Substitutions in an antibody Fv designed against a bacterial cobaltochelatase

Our target is a bacterial cobaltochelatase, or possibly one domain of it: MPFTIISPTPGPTTKELILELILTHPEGITVKSLSDRLNRPVSMINYCLKDLKNSNFIQAKLNPDHKQLIYYPVSSFTGIQYHSSIPLGK

Here is the starting Fv, with each chain numbered sequentially: VH: EVQLVQSGAEVKKPGASVKVSCKASGYTYTMQIMHWVRQAPGQGLEWIGGIVRNSQVTFYRRKFQGRVTMTADTSTSTVYMELSSLRSEDTAVYYCARFDLLRSSLDYWGQGTLVTVSS VL: DVQVTQSPSSLSASVGDRVTITCRSSESVLGGNGKNYLSWYLHKPGKAPQLLIYEASNRASGVPDRFSGSGSGTDFTLTISSLQPEDFATYYCQQRQPLTLTFGQGTKVEIK

In silico complex, binder last:
Amino acid sequence: MPFTIISPTPGPTTKELILELILTHPEGITVKSLSDRLNRPVSMINYCLKDLKNSNFIQAKLNPDHKQLIYYPVSSFTGIQYHSSIPLGK
Amino acid sequence: EVQLVQSGAEVKKPGASVKVSCKASGYTYTMQIMHWVRQAPGQGLEWIGGIVRNSQVTFYRRKFQGRVTMTADTSTSTVYMELSSLRSEDTAVYYCARFDLLRSSLDYWGQGTLVTVSS
Amino acid sequence: DVQVTQSPSSLSASVGDRVTITCRSSESVLGGNGKNYLSWYLHKPGKAPQLLIYEASNRASGVPDRFSGSGSGTDFTLTISSLQPEDFATYYCQQRQPLTLTFGQGTKVEIK
Repeated sequence: MPFTIISPTPGPTTKELILELILTHPEGITVKSLSDRLNRPVSMINYCLKDLKNSNFIQAKLNPDHKQLIYYPVSSFTGIQYHSSIPLGK
Repeated sequence: EVQLVQSGAEVKKPGASVKVSCKASGYTYTMQIMHWVRQAPGQGLEWIGGIVRNSQVTFYRRKFQGRVTMTADTSTSTVYMELSSLRSEDTAVYYCARFDLLRSSLDYWGQGTLVTVSS
Repeated sequence: DVQVTQSPSSLSASVGDRVTITCRSSESVLGGNGKNYLSWYLHKPGKAPQLLIYEASNRASGVPDRFSGSGSGTDFTLTISSLQPEDFATYYCQQRQPLTLTFGQGTKVEIK
């Protein structure tokens, strides 16, 4: 990974935003949904997902009906407590 | 410069609860993963759990599941850890620490909060 | 549950000595990207812990180059090439299983 640029105005990276969305969707989430919600190109989403998967934060399962990958938190997050009041106006 | 400032020392009786705060300053962005780690007298560092501030997703070590609650107030850049049903073995210094997702490490630590549980 | 074991539990050394501390994790910390998600911390009495090494071998900002880390998979080493008086501390390794963390039991380094 050649990217090492640090933004002068600190904010969440696309990778951080993706991980947060996946953690709040234990039922699974698709690349299209991530791209739409974050207003980011699919190519950037896929790059971040590969990194998160290789870092063992997330796992992917193939949906055979639609031939698309669905992303989930790794099963080691089974003790994670999801808040029902996740802010919608973020 | 990032600073994590914790609430002051607490003395509690067995069976009570304690709520420790951790306020971040010098960091203008709100998306953070904050962990809590404690050290009992004569013991090593013990991980308790963590919280994703923005989404309020929490993850706790199994040992503490059911006794610990972590919350975040993004408007004040403050994270809280509440530990209930206190026992004498919960006497420890409690630290908050920021998790750097890029490096998978705890890069900034609070000064610690001593919680003493005595009858 | 992942177990992380450090060796030795304590040691005594003189200023200028080379000090080696080992860390063993019961599960591999090697990611698919080739990175080893293992960190080393220094902890002095009355102070907050301080990050020394991340990703097994990278020094954190401001950490002197006498501190180095090595290893891969399950076996890791922290080396202090020339011990200084300020290096009296307890050292911890820490692995992660994504967001859950496990610390080693610590290694106390005492200056003679």

The structures are computed, and every effect on binding is an estimate that no experiment has tested.

With heavy L102H applied, predicted binding is enhanced. The leucine only grazes target K15, whereas the histidine rests against target K15 and T13 and hydrogen-bonds to T13. Although heavy Q56 loses a backbone hydrogen bond to target H83, a polar ring seems to suit these polar neighbors. This candidate becomes the template, the best design so far, on which we build.

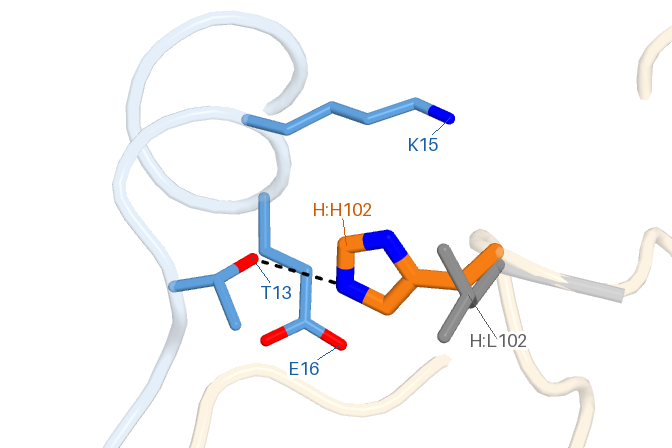
Heavy L102H near target T13, K15 and E16, with the old side chain gray, the new one orange and the target blue. Only one of the repeated predictions is pictured each time, with dashes for its possible hydrogen bonds; the description keeps to bonds found in a majority of the models.

Binding after heavy V52L with light N33Q and L99I is, by prediction, reduced. Heavy L52 adds contact with target L23, light I99 adds target F77, and light Q33 stays on target N54. Elsewhere, though, heavy H102 lets go of target T13, which may outweigh the extra packing. We keep the template.

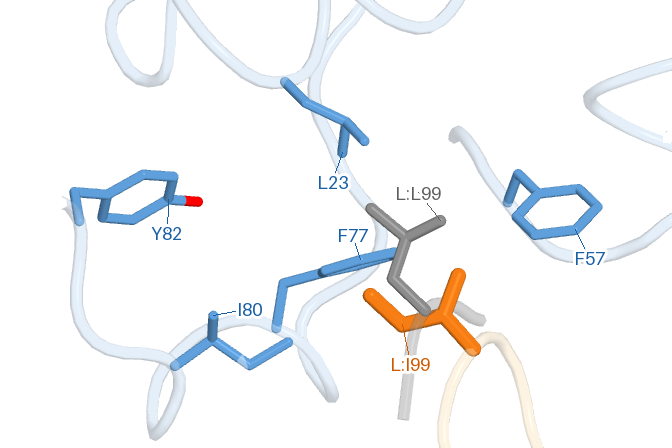
Light L99I among target L23, F57, F77, I80 and Y82.

The light R96L substitution is predicted to hurt binding. Leucine still lies against target F57, but it cannot donate arginine's hydrogen bond to the backbone of target S55. That bond probably matters, and the arginine stays.

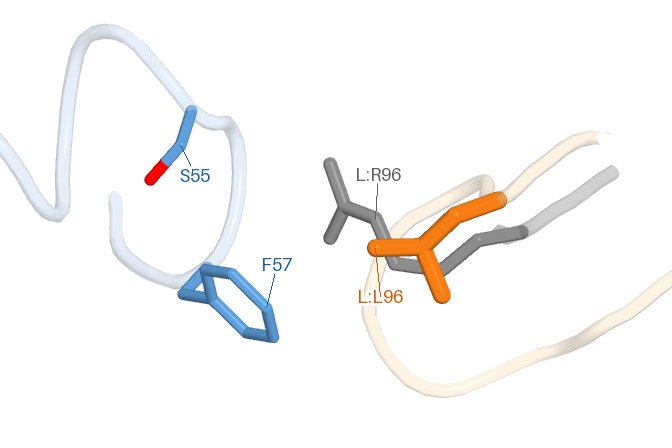
Light R96L beside target S55 and F57.

If we introduce heavy H102W with light R96L and P98M, the computed verdict is severe impairment. The substitutions remove the side chains that bond to target T13 and S55, but this candidate has no reliable pose, so we cannot say what their replacements do.

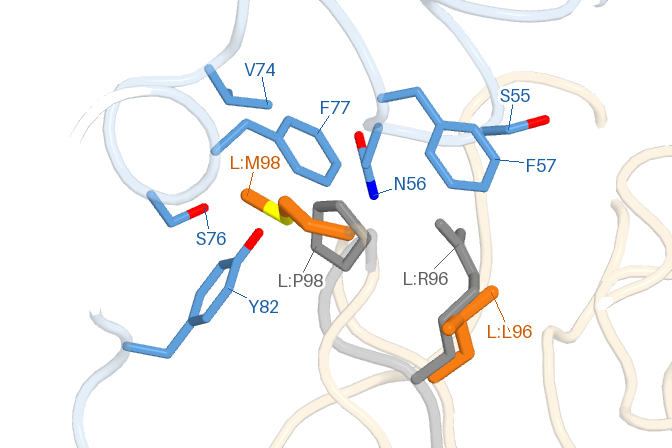
Light P98M and R96L near target S55, N56, F57 and F77.

Now take heavy Q32L and V52H with light T100S, which together improve predicted affinity. The pose shifts. Heavy L32 meets target P12 and E16, where glutamine had no stable contact, and heavy H52 keeps target E20 while reaching L23. Heavy Y29 settles on target P10, G11 and P12, heavy M31 loses its packing, and light S100 stays clear. Better coverage of the proline-rich loop may explain the gain, though no substitution is isolated. All three enter the template.

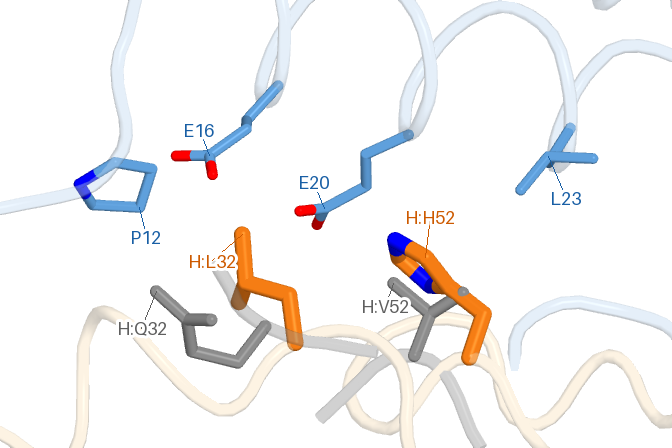
Heavy V52H and Q32L with target P12, E16, E20 and L23.

From what the model says, heavy Q56G and H102S with light S100I likely diminish binding. Serine hydrogen-bonds to target K15 but gives up histidine's packing and its bond to target T13. Heavy G56 only brushes target H83, and light I100 finds no lasting partner.

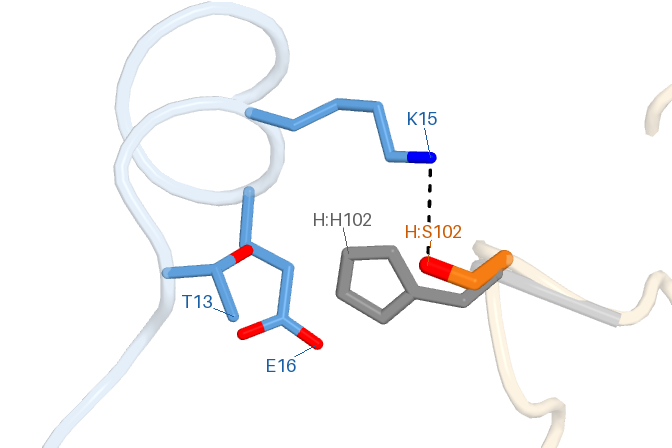
Heavy H102S beside target T13, K15 and E16.

With heavy Q56G applied alone, predicted binding is about the same. Neither residue holds a steady contact here. That points to the other substitutions, most plausibly heavy H102S, as the source of the previous loss. The template keeps its glutamine.

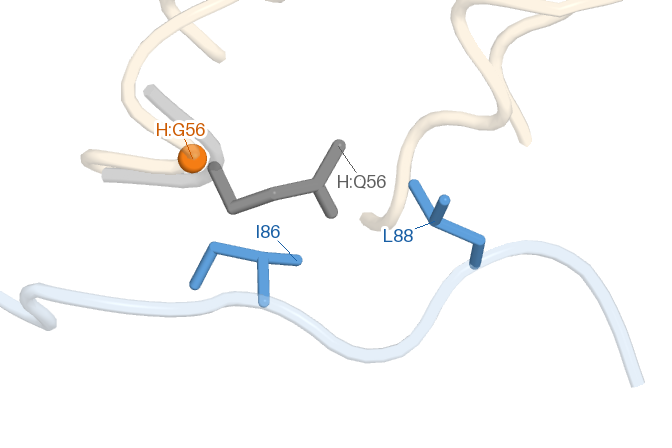
Heavy Q56G with target I86 and L88.

Binding after heavy Y29V and S104Y with light G31Y is expected to fall. Heavy S104 hardly reached the target, while its replacement hydrogen-bonds to target D51 and S55, and light Y31 also meets target S55. But the pose moves, heavy V29 misses target P10, and light G32 loses its backbone bond to target N54. The new contacts apparently fail to repay those losses.

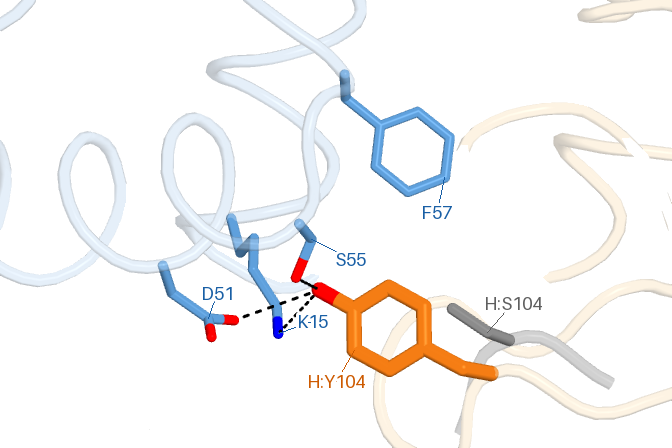
Heavy S104Y among target K15, D51, S55 and F57.

The combination of heavy L32N, T58I and F99L hurts modeled binding badly. In the template, heavy L32 covers target P12 and E16, heavy F99 leans on target F57, and heavy T58 skims target I80 and Q81. Losing nonpolar packing is a plausible cause, but no dependable pose emerges to check it.

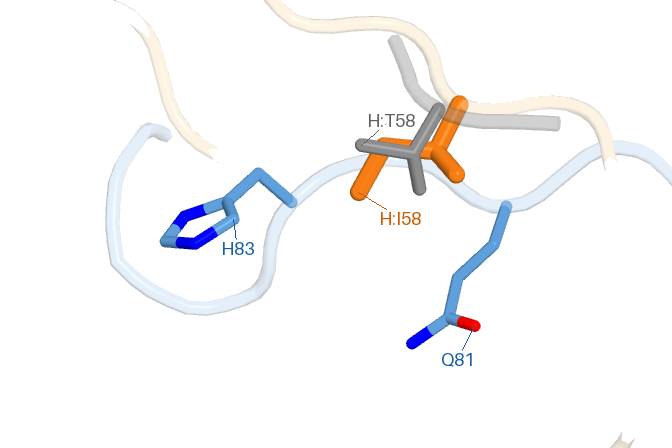
Heavy T58I beside target Q81 and H83.

If heavy H102S comes with light L30T and R96Y, the predicted verdict is a large loss. The model cannot place this candidate with confidence. Light L30 had no stable contact, so suspicion falls on removing the histidine and arginine that bond to target T13 and S55.

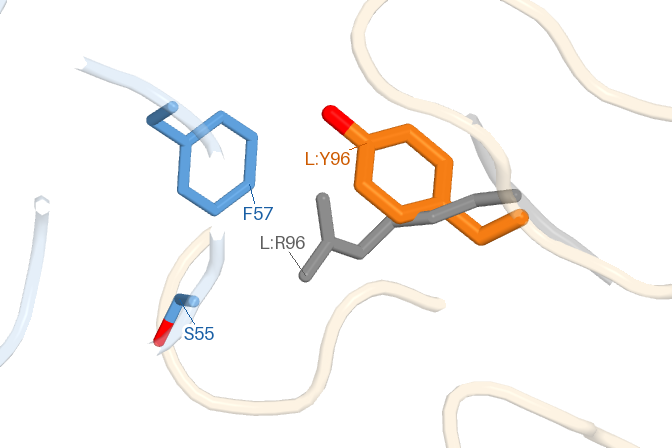
Light R96Y, overlaid on the template's pose, near target S55 and F57.

Consider heavy N54D and L101E with light L99I, which greatly weaken predicted affinity. Again the placement is uncertain, so we reason from the template. There, heavy N54 hydrogen-bonds to target E20, and heavy L101 nestles among target K15, E16, L19, L52 and F57. New negative charges beside glutamates, one in a largely greasy site, would probably be costly.

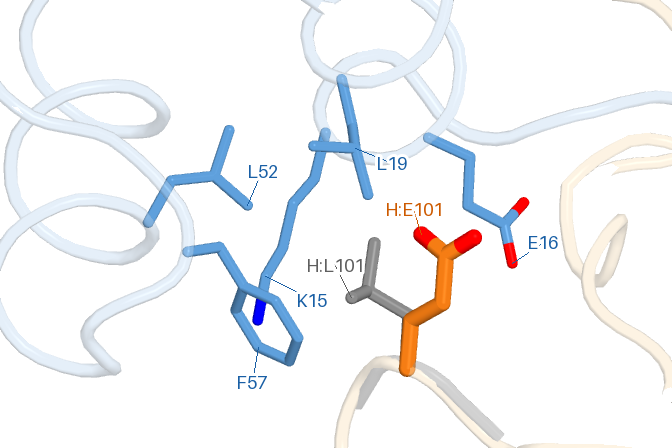
Heavy L101E, overlaid on the template's pose, among target K15, E16, L19, L52 and F57.

According to the model, light Y37R, R96K and S100N likely have little net effect on binding. Lysine preserves arginine's bond to the target S55 backbone and its packing on target F57. Light R37 loses tyrosine's bond to target S55, and light N100 remains unengaged. In the shifted pose, heavy T58 hydrogen-bonds to target T78, perhaps compensating. The template stands.

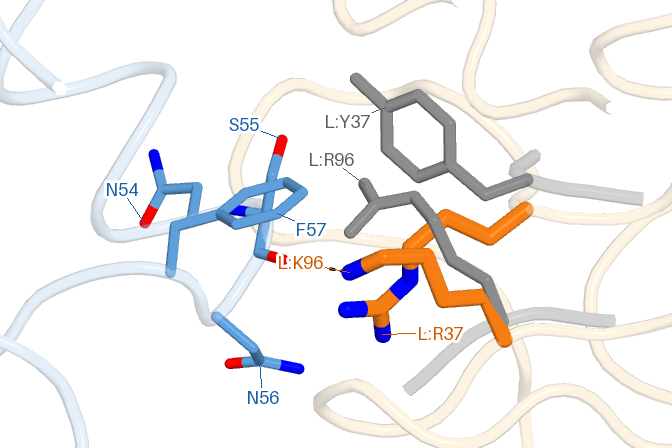
Light R96K and Y37R near target N54, S55, N56 and F57, with the template overlaid on the new pose.

With heavy H52Y and light P98L and L99W applied, predicted binding is roughly maintained. The tryptophan keeps target F57, trades F77 for L19, I80 and Y82, and hydrogen-bonds to Y82. The new tyrosine bonds to the backbone of target E16. Yet the pose shifts, heavy N54 leaves target E20, and heavy F59 leaves target F77. Gains and losses seem to cancel, so nothing carries forward.

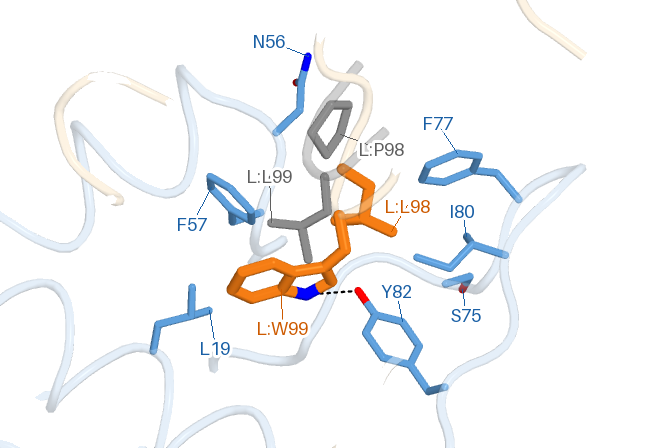
Light P98L and L99W among target L19, N56, F57, I80 and Y82.

Binding after heavy H52Y and H102F with light G32A is computed to be weaker. As the pose shifts, heavy Y52 adds target L19, and light A32 retains the backbone bond to target N54. Phenylalanine, however, cannot make histidine's bond to target T13 and scarcely reaches target K15. That fits a preference for polarity at heavy 102, without proving it.

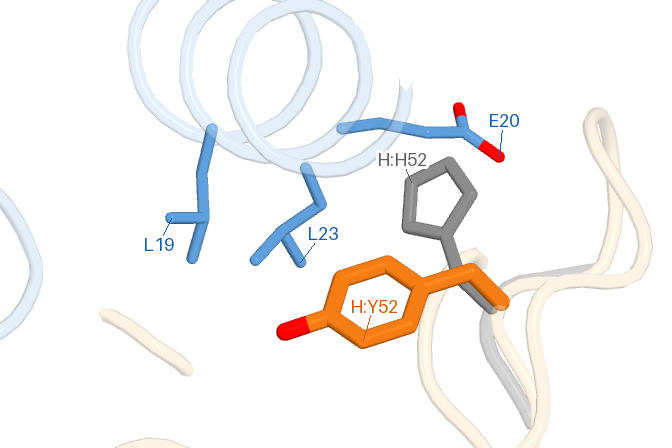
Heavy H52Y near target L19, E20 and L23, with the template overlaid on the new pose.

The combination of heavy Y29F and H102D with light P98G helps predicted binding. Aspartate exchanges histidine's contacts for a salt bridge with target K15. Glycine gives up proline's packing on target N56, V74 and S76 but forms a backbone-to-backbone hydrogen bond with N56. Heavy F29 keeps only target P10 from tyrosine's contacts. The new polar pairings may be worth more than the lost packing, and this candidate becomes the template.

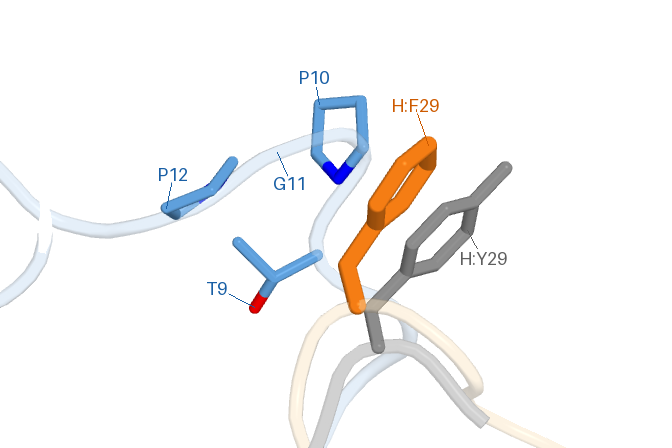
Heavy Y29F along target T9, P10, G11 and P12.

If light G98P is introduced alone, the modeled verdict is a steep decline. Proline touches target N56 and V74, but the backbone bond disappears, as we might expect from a residue with no amide hydrogen. Light L99 also loses target L23, and heavy D102 ends up near the like-charged target D51. In this background, then, the glycine appears important, and we keep it.

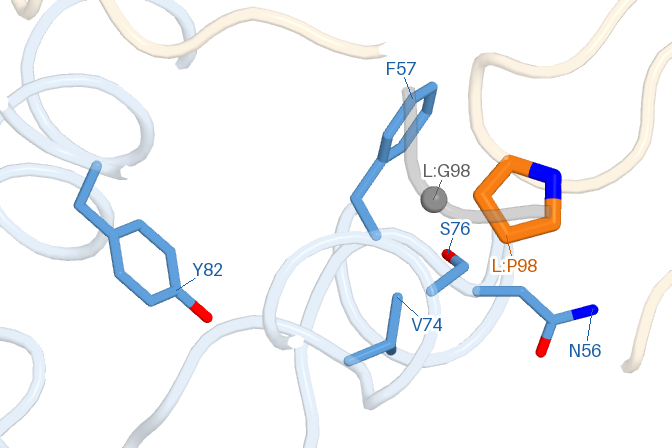
Light G98P near target N56, F57, V74 and S76.

Take heavy L101N and S104R with light G32D, which sharply weaken predicted affinity. Heavy R104 and light D32 gain salt bridges to target D51 and K53, respectively. But asparagine replaces leucine's broad packing with a hydrogen bond to target E16, the arginine sits near positively charged target K15, and heavy D102 loses its bridge to that lysine. The added charge pairs apparently cannot make up for this.

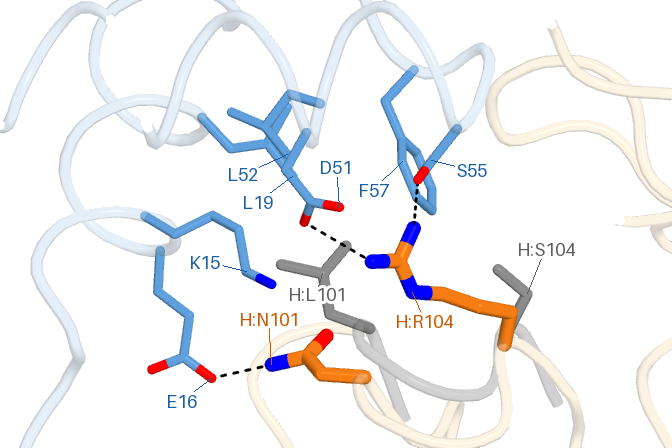
Heavy L101N and S104R among target K15, E16, L19, D51 and F57.

The best design overall therefore carries heavy Y29F, Q32L, V52H and L102D with light P98G and T100S. It is predicted to bind far better than the start, with moderate confidence in its interface. Here is its sequence: VH: EVQLVQSGAEVKKPGASVKVSCKASGYTFTMLIMHWVRQAPGQGLEWIGGIHRNSQVTFYRRKFQGRVTMTADTSTSTVYMELSSLRSEDTAVYYCARFDLDRSSLDYWGQGTLVTVSS VL: DVQVTQSPSSLSASVGDRVTITCRSSESVLGGNGKNYLSWYLHKPGKAPQLLIYEASNRASGVPDRFSGSGSGTDFTLTISSLQPEDFATYYCQQRQGLSLTFGQGTKVEIK

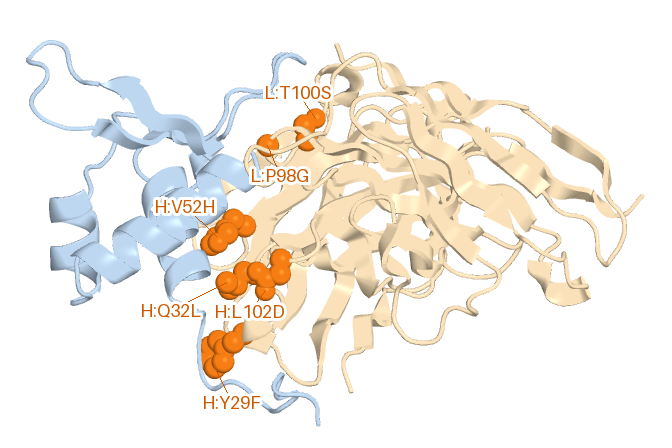
The whole final complex, with the target pale blue, the binder pale orange and side chains that differ from the start as orange spheres.

So what does this target want? The predictions favor a nonpolar center, with heavy F99, heavy L101 and light L99 gathered around target F57, and heavy W47, V57 and F59 covering the patch formed by target L23, I80 and Y82. Alongside, heavy F29 and L32 lie on the target's proline-rich loop, and heavy H52 spans target E20 and L23, although those three were only tested in combinations.

Around that center, the predictions favor well-placed polar partners. Heavy 102 does best with histidine reaching target T13 or aspartate pairing with target K15. Light 96 suits a long donor, arginine or perhaps lysine, for the target S55 backbone. Glycines at light 98 and 32 provide backbone bonds to target N56 and N54.

They argue against polar residues at heavy 101, hydrophobic ones at heavy 102 or light 96, a return to proline at light 98, and new charges beside like charges. Extra contacts from larger side chains bring no predicted gain here when existing ones are lost along the way.